# Changing a minibinder against a bacterial glycosyltransferase

The target is a glycosyltransferase family 2 protein from Riemerella anatipestifer.

Target sequence: MKSKKLSVIVPIYNAEKSLSKSLDSILSQNFKDFQLILINDGSTDNSIIICENYEKEYDNVKVVSQCNKGVSQARKVGVQNAEGDYITFIDSDDYLPHNNVFDIMNNSLDIESNSDLDILIGGGSKSSLLSVDEYLKKILLGNSAYTGPWAKWYKRKLFNDFVFDIPREIRVGEDFLMNIRLVKAREHIAIREIQTEVYTYVRNNSGSLTAGLKRTEDYEHMFYQELKKPVVHYEMKKTRVVY

Starting binder sequence: RRRTPAQRVRRRLILEILDEALDAAENGTRDERRRKLYVLGGALQYARRVDDDDVPAIPKKFRRELERLARLLADDPDDPDAVRAMRALRERAR

Predicted complex (target, then binder):
Amino acid sequence: MKSKKLSVIVPIYNAEKSLSKSLDSILSQNFKDFQLILINDGSTDNSIIICENYEKEYDNVKVVSQCNKGVSQARKVGVQNAEGDYITFIDSDDYLPHNNVFDIMNNSLDIESNSDLDILIGGGSKSSLLSVDEYLKKILLGNSAYTGPWAKWYKRKLFNDFVFDIPREIRVGEDFLMNIRLVKAREHIAIREIQTEVYTYVRNNSGSLTAGLKRTEDYEHMFYQELKKPVVHYEMKKTRVVY
Amino acid sequence: RRRTPAQRVRRRLILEILDEALDAAENGTRDERRRKLYVLGGALQYARRVDDDDVPAIPKKFRRELERLARLLADDPDDPDAVRAMRALRERAR
């Protein structure tokens, strides 16, 4: 039985127009030590047929289907099916800019302390190690790609039920909430950023959740309560652990 | 040109979070102050993502100045000039 270095998770909902380009950019990578996990989140278009064709063509592709439960639940199912040491998320309308992305990320996991990295961030402002507090400041107070799950490799063992326990109704900012919860998964987390561009985020896609989403008053209240949970929970967990 | 009901709620919640951060600056521990600034930062990042109409819940200059002051206070929660500036900014929003 051969362990994988990386599990690539692609959540998919009605992505027939973009999916093949996204998957081809992943499967053309020179680095081959990965599994590709396609989570079909109840698509009603030709997305599932595309998924099945890739599963049939490639031995390292696995398709998992579920009824539509939203991107956070789809990512959770992807992690539950993951066997790699590291997790990366790639949205079905995005793609990798070149064939050496995974090699660059893999080669960047080594640090002088011989400790495995927990979080590796591509496309950062510079190449450096980050403290948890520095990374939280970049997530919460910065203006960058730090807020989303893209362009990152996460140690698989960071993921737990709390990370994905986000109400389905939250369709904007769920990735932001996930990242905050991930940095609080352990007391000591090794984080590195590299400046190299490793991800192409596609804007103005007709399938974008933000493009057609109307916000209600109840939605605003819910989002701010979920934002506060990881900050309050961090303080509560720290207190409980001390005993 | 008027804010929608959801935008009025967003503005109110951001100002309430700002009030909590200012109260922590006066009455809280350094860790409580930092945590409140992080909640404020998250609220402002969310507003940046969703305020894409011509009438945002929070004016862009106001949001950017709040973000700048929150970053300064996250680095030095005891900075009295930054606290004073943030309080002055809050008063302008009344």

Every structure and effect described here comes from a computer prediction of the interface, not from measurement.

1. With the starting binder as the template, what do R10L, V39I and R48K do? Together they are predicted to be severely damaging. In the template, binder R10 forms a salt bridge with target E220 and lies against Y224, binder V39 meets target K228 and V231, and binder R48 only grazes target G142. The variant cannot be placed reliably, so its contacts are unknown. Leucine cannot keep the salt bridge, a plausible cost, but no change is tested alone.

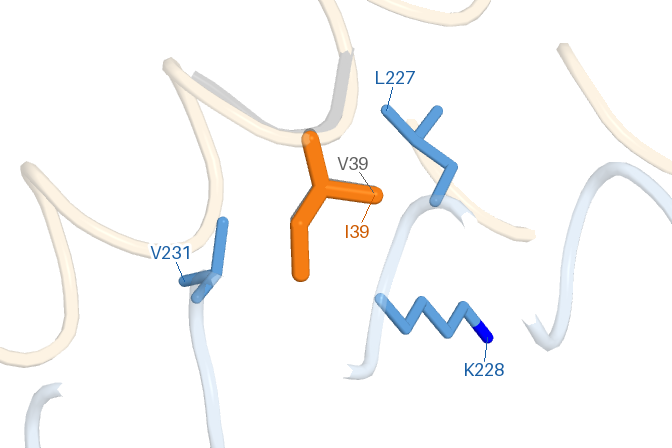
V39I overlaid on the template's pose near target L227, K228 and V231, with the old side chain gray, the new one orange and target residues blue. Each close-up shows one of several predicted models, with close polar atoms joined by dashes; the text counts only contacts that most of the models share.

2. How does the binder fare with G42F and Y46F, both in helix 2? The pair is predicted to be damaging. Where glycine hardly reaches the target, F42 contacts the hydrophobic target residues L136, I139, L140, I180 and L227. However, binder F46 lacks the hydrogen bonds Y46 makes to target R215 and E220, and binder Q45 and R49 lose theirs to target G142 and T147. These polar losses may outweigh the added packing in this setting.

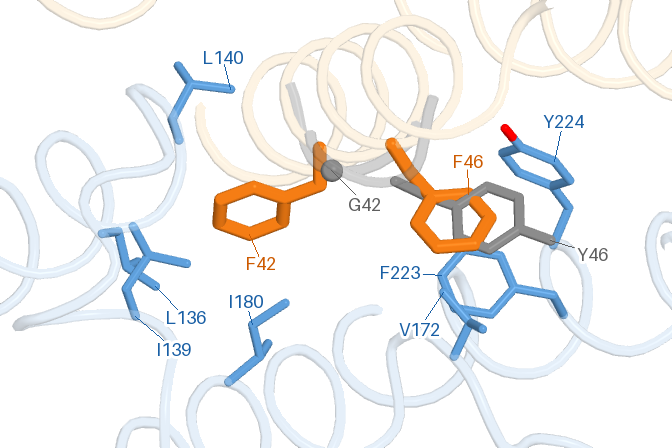
G42F and Y46F among target L136, I139, L140, V172, I180 and F223.

3. What follows from V9R in helix 1 and R49Y in helix 2? The prediction is that they are highly damaging. Binder V9 rests against target E217, E220 and H221, while binder R49 forms a salt bridge with target D175 and a hydrogen bond with T147. No dependable complex emerges for the variant. Tyrosine gives up the charge facing target D175, and arginine may crowd the valine's site.

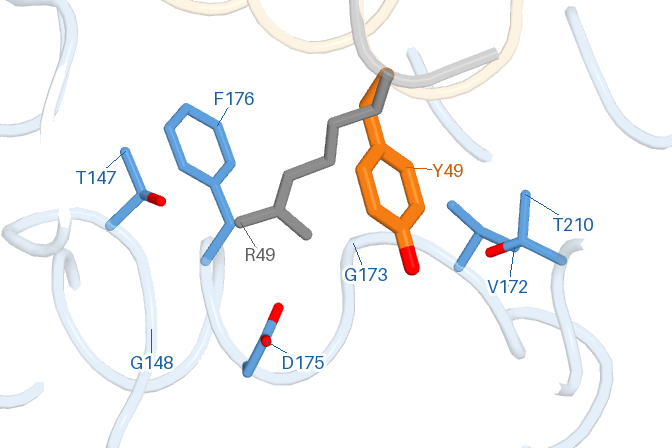
R49Y overlaid on the template's pose near target T147, D175 and F176.

4. What happens when helix 1 takes P5H and E20Q? These changes are predicted to be damaging. Binder P5 sits against target E217, which H5 scarcely reaches, and neutral Q20 loses the salt bridge from binder E20 to target K228. Binder R12 gains a salt bridge to target E217, but binder A6, V9 and I17 each lose a contact, suggesting a less snug helix.

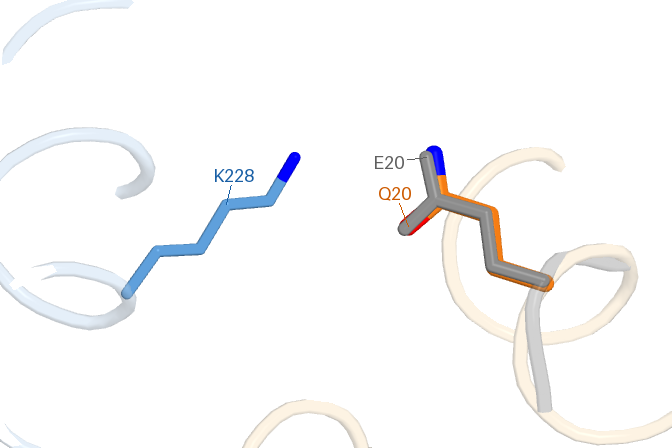
E20Q beside target K228.

5. Can helix 2 accept Y38H and R49K? The combination is predicted to be severely damaging. Binder Y38 hydrogen-bonds to target D133 and lies across L136, K137, L140 and L141. The variant has no trustworthy placement. Histidine offers less hydrophobic surface, and lysine keeps the charge of binder R49 without its hydrogen-bonding geometry, so either could contribute.

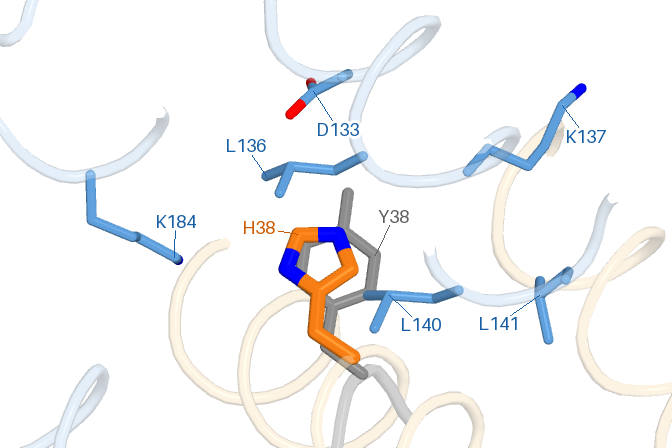
Y38H near target D133, L136, K137, L140 and L141.

6. What about Y38L with Y46F? This pair is predicted to be advantageous, and the variant becomes the template. Binder L38 gives up the hydrogen bond to target D133, keeps L136 and now contacts I180, V183 and K184. Binder F46 again loses the tyrosine's hydrogen bonds and lies against target V172, F223 and Y224. Both side chains appear to suit these largely nonpolar patches. Since Y46F also occurs in trial 2, its partner change seems to matter.

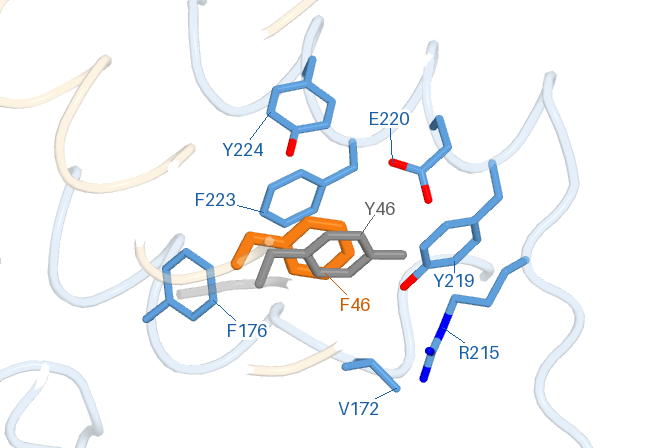
Y46F among target V172, R215, E220, F223 and Y224.

7. How does the new template respond to G42F and Q45N? They are predicted to be strongly damaging. Binder G42 just brushes target F176 and L227, while binder Q45 hydrogen-bonds to the backbone of target I139 and touches G142 and T147. Adding a ring and shortening the amide side chain one turn away may unsettle helix 2, but the variant's position is too uncertain to show this.

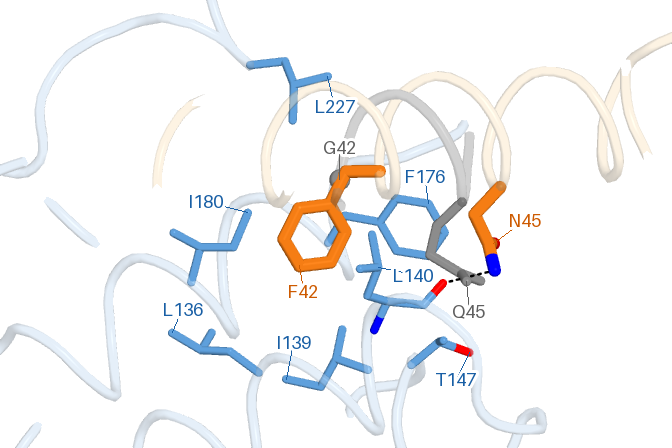
G42F and Q45N near target I139, T147, F176, I180 and L227.

8. What if G42F comes with V55H instead? This too is predicted to be strongly damaging, and it leaves no reliable complex. Binder V55 lies in a loop without lasting target contact, so the contacts do not explain its part. The bulky ring at binder position 42 may be hard to accommodate in this sequence, or the loop change may disturb the binder itself.

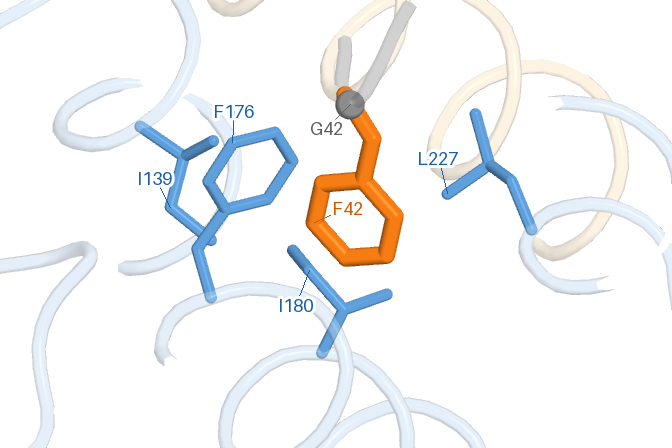
G42F overlaid on the template's pose near target I139, F176, I180 and L227.

9. What is the effect of I58V in a loop and R71A in helix 3? It is predicted to be damaging. Neither residue at binder position 58 makes steady contact with the target. The long side chain of binder R71 lies along target K137, L140 and L141, whereas alanine only skims K137 and L141. Losing that packing is a likely cause, although contacts also shift elsewhere.

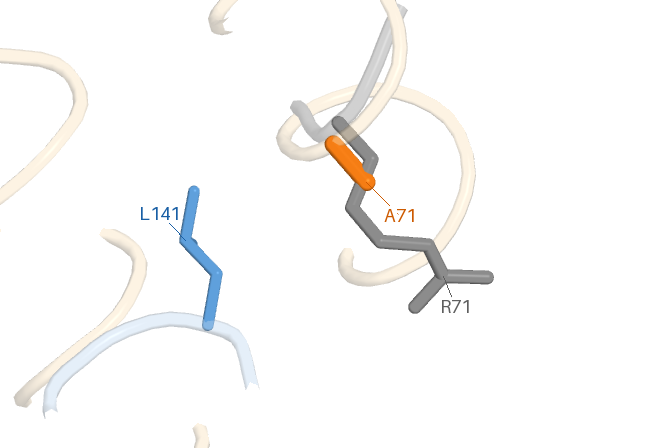
R71A beside target L141, with the old binder overlaid on the new pose.

10. How do R35E and G42F work together in helix 2? They are predicted to be advantageous, and both enter the template. Binder R35 hardly touches the similarly charged target K184, but E35 forms a salt bridge with it. Binder F42 now nestles among target I139, T147, F176, N179, I180 and L227. Given trials 2, 7 and 8, the ring does not guarantee a gain. The new charge pair may hold the helix where the ring fits.

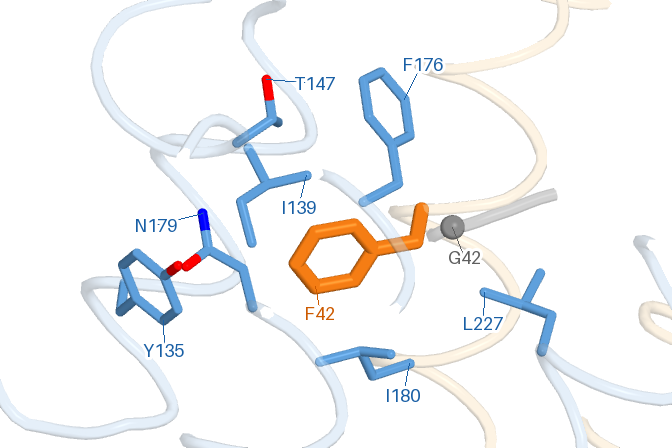
G42F among target I139, T147, F176, N179, I180 and L227.

11. What comes of E35I with L37Y? A severely damaging effect is predicted, and the binder cannot be positioned with confidence. Isoleucine cannot keep the salt bridge to target K184, and tyrosine adds bulk where binder L37 meets target L136. The result fits a role for the salt bridge without isolating it.

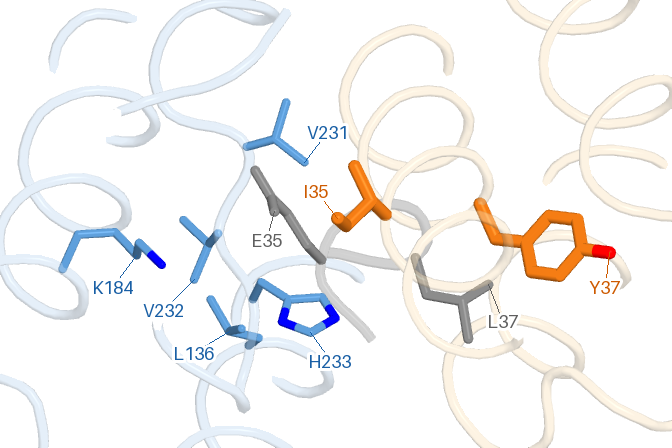
E35I and L37Y near target L136 and K184.

12. How do V39E and A43L affect the design? They are predicted to be highly damaging. Binder V39 contacts target L227 and K228, and the small binder A43 sits against target Y224. With no credible placement for the variant, the cause is uncertain. Glutamate may bury a charge beside target L227 despite the nearby lysine, and leucine may lack room.

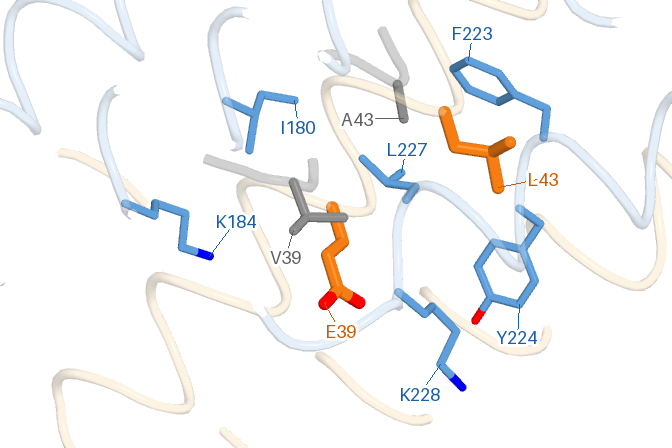
V39E and A43L near target F223, Y224, L227 and K228.

13. What do L44M and R49H bring to helix 2? The pair is predicted to be strongly damaging, with no dependable pose. Binder L44 has only glancing contact with target L140, whereas binder R49 pairs with target D175 and leans on F176. Histidine, shorter and mostly neutral, probably cannot keep that salt bridge. All three replacements of R49 fare badly, though each has a companion change.

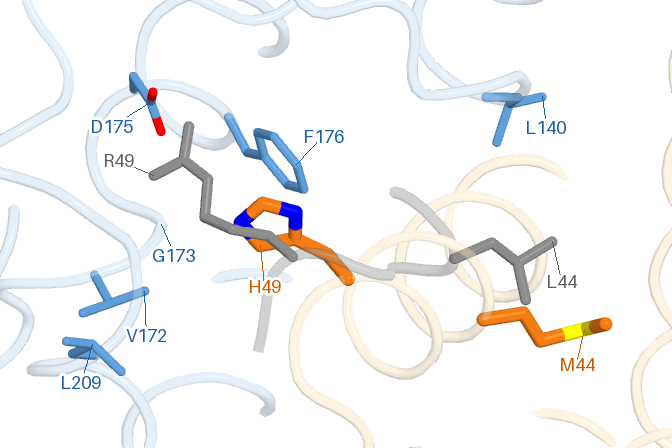
L44M and R49H near target L140, D175 and F176.

14. What results from I14M in helix 1 and Q45R in helix 2? These are predicted to be severely damaging. Binder I14 touches target Y224, and binder Q45 fits among target I139, G142, T147 and F176. The variant's contacts cannot be established. Arginine may be too long or too charged for that neutral site, although methionine could also contribute.

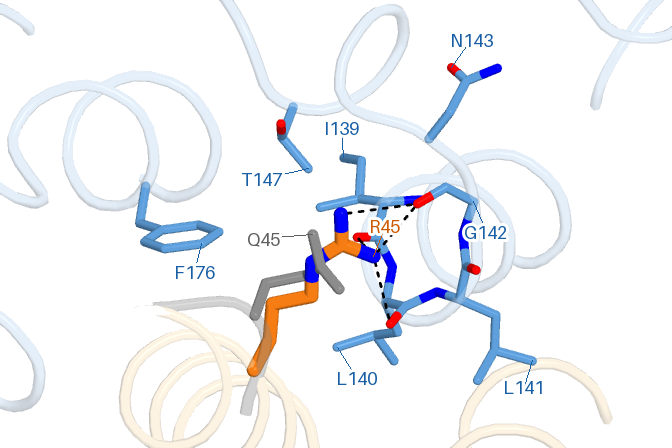
Q45R among target I139, G142, T147 and F176.

15. What happens with L13E, Q45N and V50E? The three are predicted to be advantageous and are carried forward. In helix 1, E13 keeps the leucine's contacts with target H221 and Y224, loses E220, and adds hydrogen bonds to H221 and Q225. Binder N45 hydrogen-bonds to the backbone of target I139. Binder E50 retains the valine's backbone hydrogen bond to target R215 and adds a salt bridge to it. Better polar pairing plausibly explains the gain, but no single change can take the credit, and Q45N also appears in trial 7.

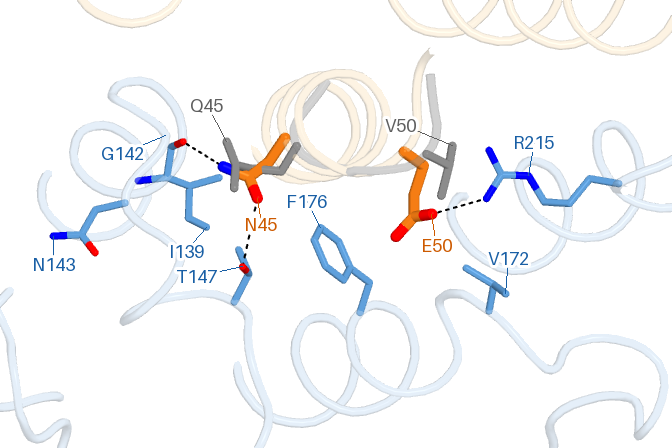
Q45N and V50E near target I139, T147, V172, F176 and R215.

The best design comes from trial 15 and carries L13E, R35E, Y38L, G42F, Q45N, Y46F and V50E. Relative to the start, this set is predicted to be highly advantageous, with a confidently modelled interface.

Final binder sequence: RRRTPAQRVRRREILEILDEALDAAENGTRDERREKLLVLGFALNFARREDDDDVPAIPKKFRRELERLARLLADDPDDPDAVRAMRALRERAR

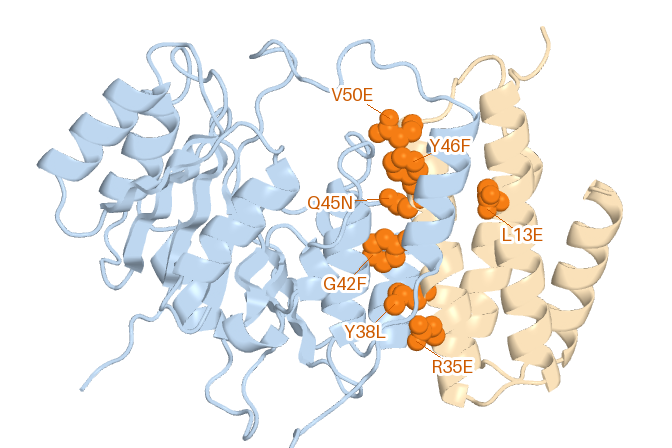
The whole final complex, with the target pale blue, the binder pale orange and the side chains that differ from the start as orange spheres.

The predictions favor a hydrophobic face on binder helix 2: L38 against target L136 and I180, F42 among target I139, F176 and L227, and F46 against target V172 and F223. F42 is favored only in designs that also carry E35. Compact, nonpolar binder V39 and A43 complete this face, with a neutral amide at position 45.

Around it, the predictions favor complementary charges, pairing binder R10, E20, E35, R49 and E50 with target E220, K228, K184, D175 and R215, respectively. They also favor a hydrogen-bonding side chain at binder position 13 and a long one at 71. As far as combined changes can show, a designer should avoid removing those charge pairs, putting charge at binder position 9, 39 or 45, enlarging A43 or truncating R71.